# Nanobody variants against a DUF433 domain-containing protein

The target is a DUF433 domain-containing protein from Alphaproteobacteria.

Target sequence: MRTFDRITQKPGIMGGKACIRGMRVTAAMVVNQIGAGRDIDEVLADYPYLEREDVLQALQYAAWLAEGKDLALAEEA

Starting nanobody, numbered sequentially along the chain: QVQLQESGGGLVQPGGSLRLSCAASGFTFSDYSMSWVRQAPGEGREWVSTINDDDDKPYYADSVKGRFTIARDNVKNTLYLLMDSLKSDDTAVYYCARISLDYGLFEYWGQGTQVTVSS

Predicted structure:
């Protein structure tokens, strides 16, 4: 089983979304920054409490969700 | 109305210690994760430490781990940074920052307090 020790989820934080190390930034926010064409250093400039490994793990987490969640999230469109 | 006021900076020799304080007002202090961020001359801002809002769990940049301690006093609405074993590389303006509830960005900053480590 892959573990994501930097990914946390807590009902009172960001509406229960997956966050980085208990802090108020979601894994999705981090992944979206990279997907918008920002490099890791640019993301870390805006979110300086993040580490390079946080960004990499958020991407691995998103890949894991996409692989496991394709069947659950697939829309018939 | 949100105000953050840092204090406690100064000139110190290598190996010395300082305690920084950040007095907070205008918001429910205990509801927010808080950070220390520093900026050396000619450099970008460098995150130093964060303390969580609900469990007071501390987080540290590798450069300060084992030497700095973040703490908060929710009765006095004050954030602290206890700095031990100071090095010349720690010379910077130190800012207290409140982390936004919605976006994870530093949304309010103090004016900063200068720490200078020089022999």
């Amino acid at each position: 089983m892959r573990t994501f020790d930097r990914i946390t989820q807590k009902p009172g934080i960001m509406g229960g979304k997956a966050c980085i190390r208990g802090m108020r930034v979601t894994a999705a926010m981090v992944v979206n920054q990279i997907g918008a064409g920002r490099d890791i250093d640019e993301v870390l400039a805006d979110y300086p409490y993040l580490e390079r490994e946080d960004v990499l793990q958020a991407l691995q987490y998103a890949a894991w969700l996409a692989e496991g969640k394709d069947l659950a999230l697939a829309e018939e469109a | 109305q949100v105000q953050l006021q840092e204090s406690g900076g100064g000139l110190v020799q290598p190996g010395g210690s300082l305690r920084l304080s950040c007095a907070a007002s205008g918001f429910t202090f205990s509801d927010y994760s808080m950070s220390w961020v520093r900026q050396a001359p000619g450099e970008g801002r460098e995150w130093v430490s964060t303390i969580n809002d609900d469990d007071d769990k501390p987080y540290y940049a590798d450069s300060v781990k084992g030497r700095f301690t973040i703490a908060r006093d929710n009765v006095k609405n004050t954030l602290y940074l206890l700095m031990d074993s100071l090095k010349s590389d720690d010379t910077a303006v130190y800012y207290c920052a409140r982390i936004s509830l919605d976006y994870g960005l530093f949304e309010y900053w103090g004016q900063g307090t200068q720490v200078t480590v020089s022999s």

All structures and binding effects described here are computed predictions, and none has been measured.

## Step 1: L101D and Y103M

Here L101D and Y103M lower predicted binding. Both lie in the binder's CDR3, where a leucine becomes an acid and an aromatic ring becomes a flexible thioether. Neither the start nor this variant can be placed reliably on the target, so contacts cannot explain the loss. The start remains the best design so far.

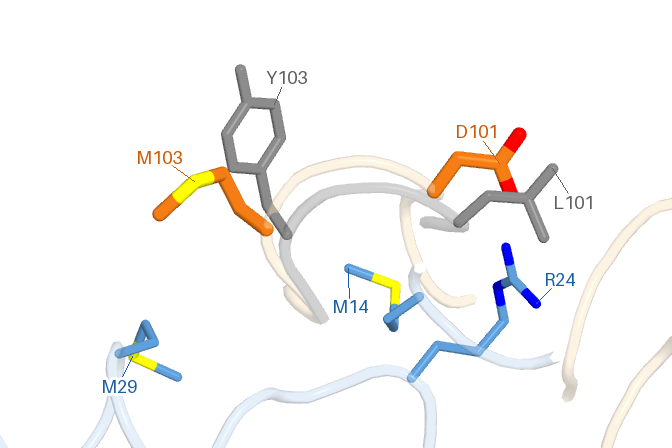
Binder L101D and Y103M with target M14, R24 and M29, showing old side chains in gray, new ones in orange and target residues in blue. Throughout, dashed lines are the polar contacts of just the one model drawn; only those that persist from model to model count as bonds in the text.

## Step 2: D53T and D55E

In the binder's CDR2, D53T and D55E weaken predicted binding to the target. One replacement removes a negative charge and the other extends an acid by a methylene. The binding geometry is uncertain before and after, and neither replacement can be singled out. Both are dropped.

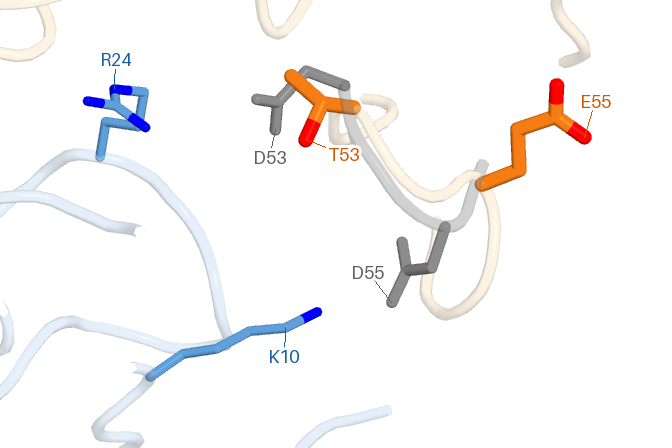
Binder D53T and D55E with target K10 and R24.

## Step 3: L101D and L105A

On a quick look, L101D and L105A seem to hurt predicted binding. CDR3 gives up two leucines for an acid and a methyl group. Losing hydrophobic surface could be the cost, but without a trustworthy model of either complex that is a guess. We keep the start.

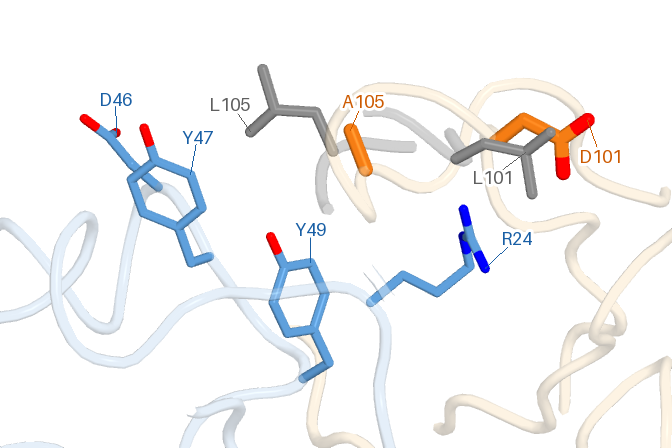
Binder L101D and L105A with target R24, D46, Y47 and Y49.

## Step 4: K57R

Within the binder's CDR2, K57R has a roughly neutral influence on predicted binding. The position keeps its positive charge while exchanging an amine for a broader guanidinium group. There is still no dependable picture of the complex, and we stay with the starting design.

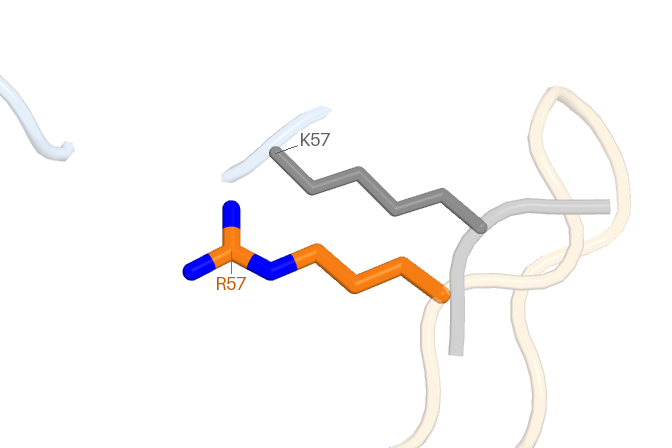
Binder K57R, with no target residue near enough to draw.

## Step 5: Y103N

The modelled interface after Y103N is plausibly more stable. With tyrosine at this CDR3 position the binder had no well-defined placement; with asparagine it has one, and the backbone of N103 hydrogen-bonds to target Y47. Because that bond uses the main chain, the gain may come from removing a bulky ring more than from adding an amide. This becomes the best design so far.

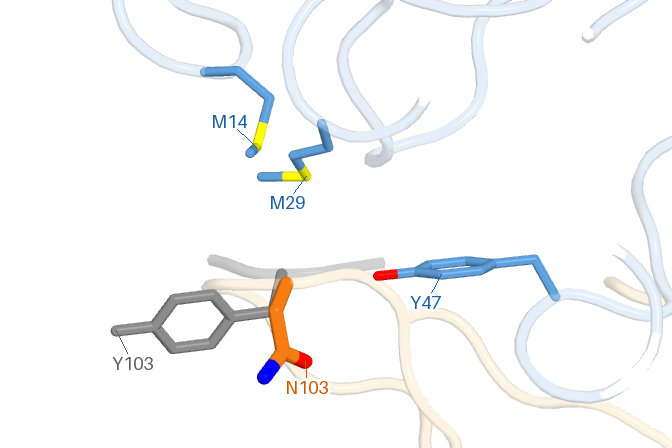
Binder Y103N with target M14, M29 and Y47.

## Step 6: D102T

Here D102T keeps predicted binding about steady. The CDR3 aspartate only grazes target M14 and M29, and threonine does the same. Neither methionine offers a charged partner, which may be why the acid is dispensable. With nothing gained, D102 stays.

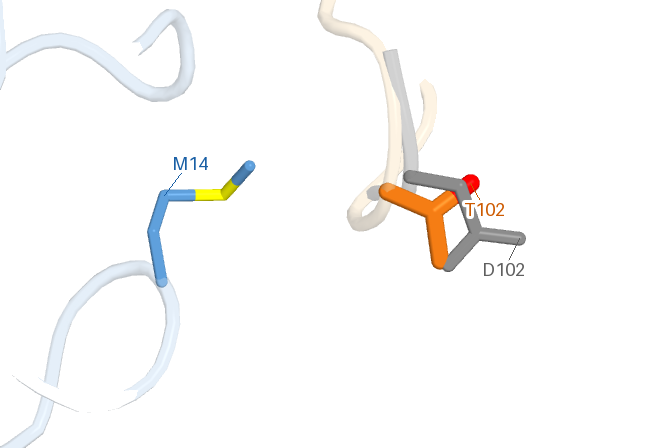
Binder D102T with target M14.

## Step 7: Y59P and G104M

Together, Y59P and G104M in the binder leave predicted binding much as it is. In CDR2, Y59 hydrogen-bonds to the backbone of target R21 and lies against R21 and M23; proline keeps only the M23 contact. In CDR3, M104 retains the glycine's backbone hydrogen bond to target Y49 and adds packing against V25 and M29.

The binder also shifts, so its D53 stops packing against target R24 and its D55 loses a salt bridge to target K10. The new hydrophobic contacts may offset these losses. Neither replacement is carried forward.

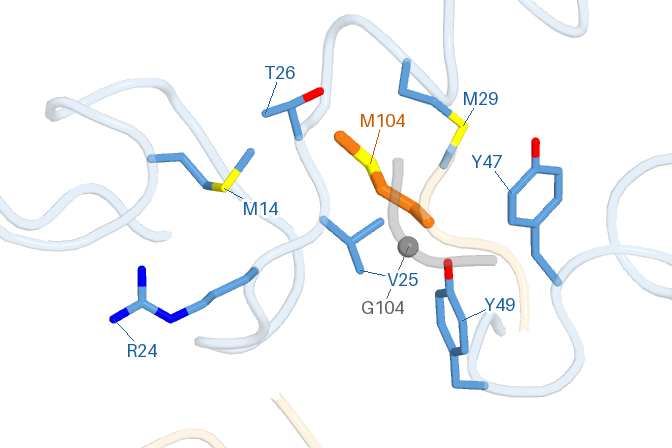
Binder G104M with nearby target residues including V25, M29 and Y49.

## Step 8: D55E and G104D

Within the binding loops, D55E and G104D strongly disfavor predicted binding. Beforehand, binder D55 pairs with target K10 and the G104 backbone bonds to target Y49; afterwards the binder cannot be placed with confidence. A carboxylate at 104 might be costly to bury near target V25 and M29, though the longer acid at 55 could also contribute. Both are dropped.

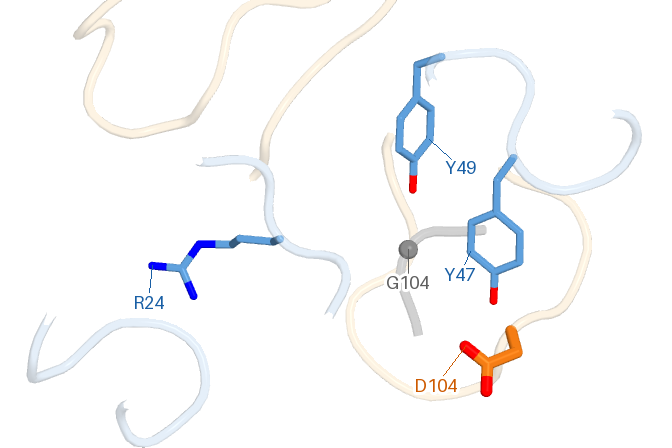
Binder G104D, overlaid on the earlier design's pose, with target R24, Y47 and Y49.

## Step 9: I99M and G104V

After I99M and G104V, the interface is predicted to be far less stable. Both original CDR3 residues engage target Y49, I99 by packing and G104 through its backbone, and the variant has no reliable binding geometry. Valine branches close to the main chain and may not fit where glycine does, while methionine is floppier than isoleucine. We cannot separate the effects and keep neither.

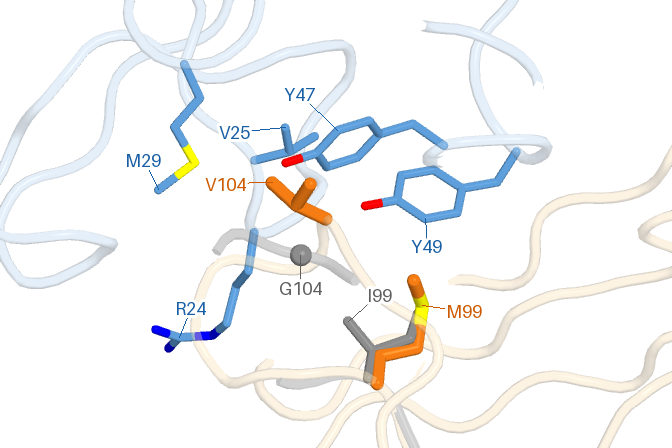
Binder I99M and G104V, overlaid on the earlier design's pose, with target residues including V25, M29 and Y49.

## Step 10: N103S

Here N103S holds predicted binding about level. Serine makes the same backbone hydrogen bond to target Y47 as asparagine. This suggests that the amide itself is unimportant and another small polar residue can serve. The best design so far retains N103.

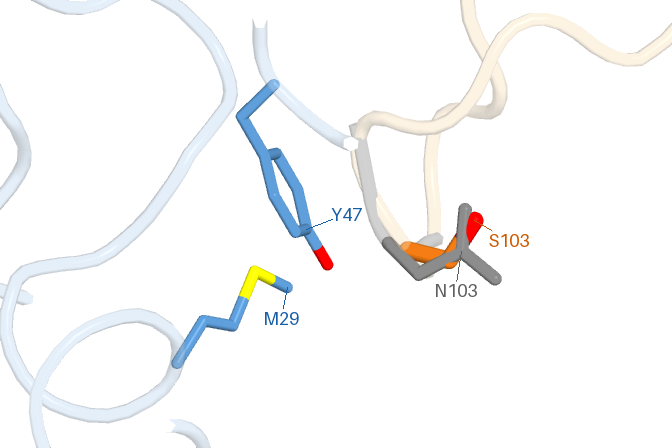
Binder N103S with target M29 and Y47.

## Step 11: D53A and F106A

In the binder, D53A and F106A greatly weaken predicted binding. D53 lies against target R24 and forms a salt bridge with it, while F106 in CDR3 rests on target P48 and Y49. Alanines supply neither charge nor a ring, and the complex becomes ill-defined. Either loss could be responsible, and both original residues stay.

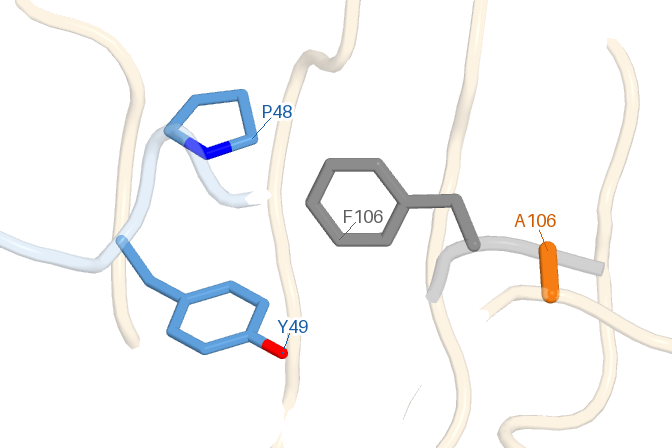
Binder F106A with target P48 and Y49.

## Step 12: N103L and L105N

At a glance, N103L and L105N seem to hurt predicted binding badly. Binder N103 bonds through its backbone to target Y47, and L105 sits against D46 and Y47. Exchanging the polar and hydrophobic characters of these positions leaves no convincing placement. Asparagine may cover the tyrosine poorly, or leucine may be awkward at 103. The pair is discarded.

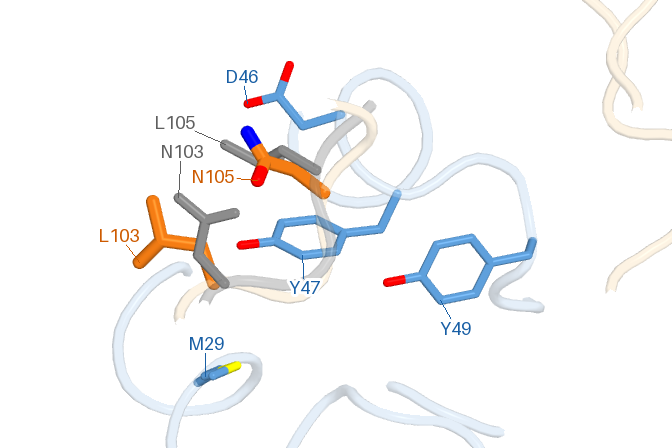
Binder N103L and L105N with target M29, D46, Y47 and Y49.

## Step 13: N52Y and F106Y

Within the binding region, N52Y and F106Y strongly disfavor predicted binding. N52 in CDR2 hydrogen-bonds to the backbone of target G22, a close approach that probably leaves little room for a ring. F106Y adds a hydroxyl to the side chain covering target P48 and Y49. The variant cannot be positioned reliably, so the cause remains open, and neither replacement is kept.

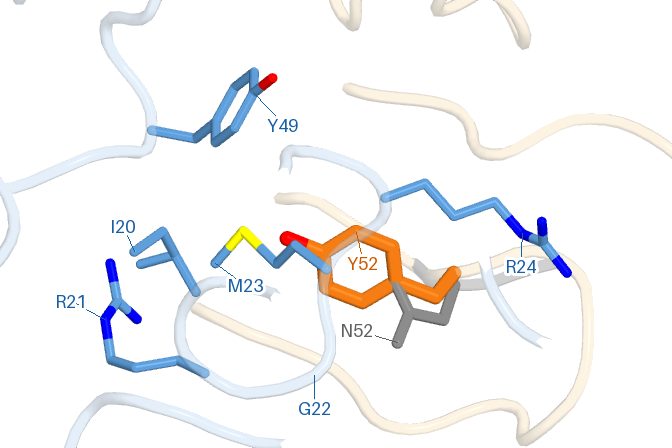
Binder N52Y, overlaid on the earlier design's pose, with target residues including R21, G22, M23 and R24.

## Step 14: K57R and L101M

The modelled interface after K57R and L101M is plausibly more stable. Binder K57 has no persistent target contact, whereas arginine just reaches target R21. L101 packs against target R24, whereas methionine brushes both M14 and R24. Such light contacts do not really explain the gain. K57R alone was about neutral in step 4, but in a different background, so we cannot credit methionine alone. Both enter the best design so far.

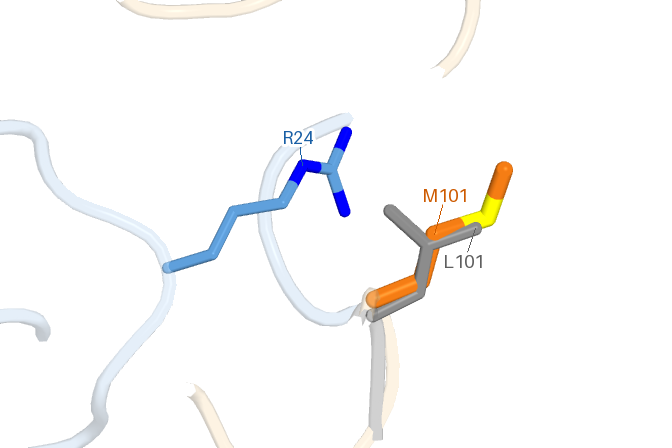
Binder L101M with target R24.

## Step 15: N52A and M101W

Here N52A and M101W raise predicted binding. Alanine trades the asparagine's hydrogen bond to target G22 for packing against that residue. Tryptophan turns the methionine's glancing contacts with target M14 and R24 into real packing, as suits a broad ring beside a thioether and an arginine.

Elsewhere, CDR1 gains contacts: binder D31 packs and forms a salt bridge with target R24, and S33 meets target M23. Binder D54 loses its packing against target I13. A closer fit around the target's G22 to R24 loop may explain the improvement, though neither replacement is isolated. Both are carried forward.

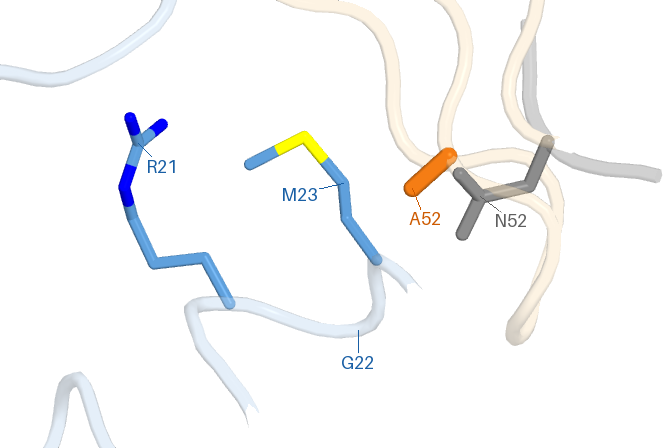
Binder N52A with target R21, G22 and M23.

## Step 16: T50F and Y59R

In the binder's CDR2, T50F and Y59R sharply weaken predicted binding. T50 only skims target M23 and Y49, while Y59 lies against R21 and M23 and bonds to the R21 backbone. No dependable complex emerges for the variant. Phenylalanine may crowd the interface, and arginine would bring a like charge toward target R21. Both are dropped.

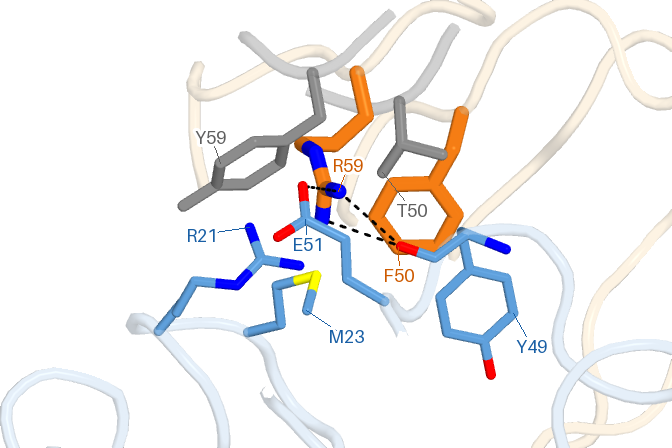
Binder T50F and Y59R with target R21, M23, Y49 and E51.

## Step 17: G104W

On a quick pass, G104W seems to hurt predicted binding severely. Glycine's backbone hydrogen-bonds to target Y49, but with tryptophan the binder has no settled placement, and this time a single replacement is responsible. Flexible methionine was accommodated in step 7, alongside Y59P and a shift of the binder, so the likely problem is rigid bulk in a tight space. G104 stays.

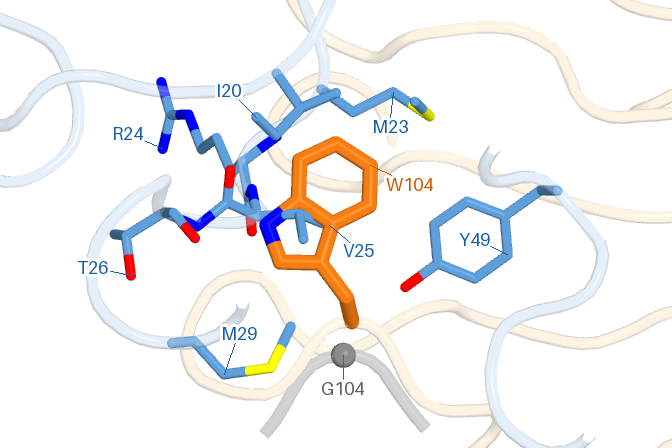
Binder G104W, overlaid on the earlier design's pose, with target residues including M23, V25, M29 and Y49.

## Step 18: W101D and L105R

Within CDR3, W101D and L105R strongly disfavor predicted binding. Aspartate at 101 still touches target M14 and R24, though it offers much less surface than tryptophan. R105 keeps the leucine's contact with target Y47 and adds packing and a salt bridge with D46, but comes close to the positive charge of target R38. Binder D31 also loses its packing and salt bridge with target R24. These costs plausibly outweigh the new ion pair, and neither replacement is kept.

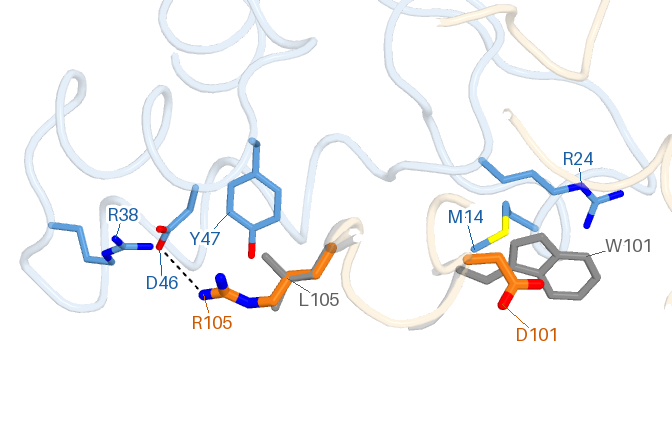
Binder W101D and L105R with target M14, R24, R38, D46 and Y47.

## The final design and what the target wants

The overall best is the design from step 15, carrying N52A, K57R, L101W and Y103N. It is predicted to bind far better than the start, with moderate confidence in the modelled interface.

Final sequence: QVQLQESGGGLVQPGGSLRLSCAASGFTFSDYSMSWVRQAPGEGREWVSTIADDDDRPYYADSVKGRFTIARDNVKNTLYLLMDSLKSDDTAVYYCARISWDNGLFEYWGQGTQVTVSS

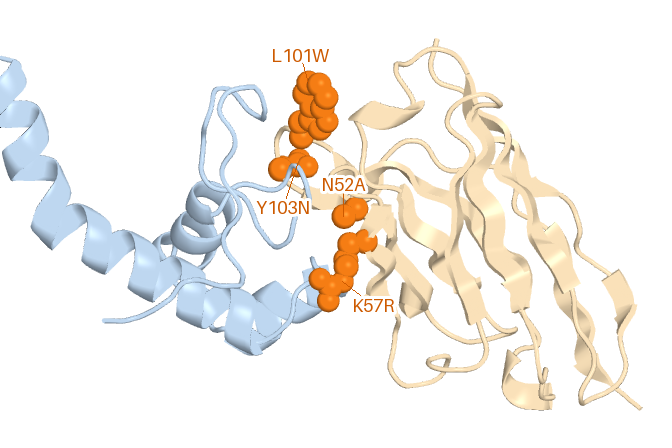
The whole final complex, with the target in pale blue, the binder in pale orange and side chains that differ from the start as orange spheres.

The predictions favor a binder that covers two target loop segments, R21 to R24 and Y47 to Y49. Around the first, they favor acids facing basic residues: binder D31 and D53 pair with target R24, and D54 pairs with K10 while sharing a backbone hydrogen bond with G22. Small residues at binder 33 and 52 fit against target M23 and G22. Aromatic rings complete this side, with binder Y59 on target R21 and M23, and W101 on M14 and R24.

On the second segment they favor hydrophobic side chains: binder framework W47 and CDR3 F106 on target P48 and Y49, I99 on Y49, and L105 on Y47. Binder 103 and 104 contribute backbone hydrogen bonds, with asparagine or serine suiting 103 and nothing tried improving on glycine at 104. Position 102 takes aspartate or threonine.

The clearest things to avoid are tyrosine at 103 and tryptophan at 104. Less certainly, because they were tried only in pairs, the predictions disfavor aspartate at 101, aspartate or valine at 104, large rings at 50 or 52, arginine at 59, and giving up D53, L105 or F106.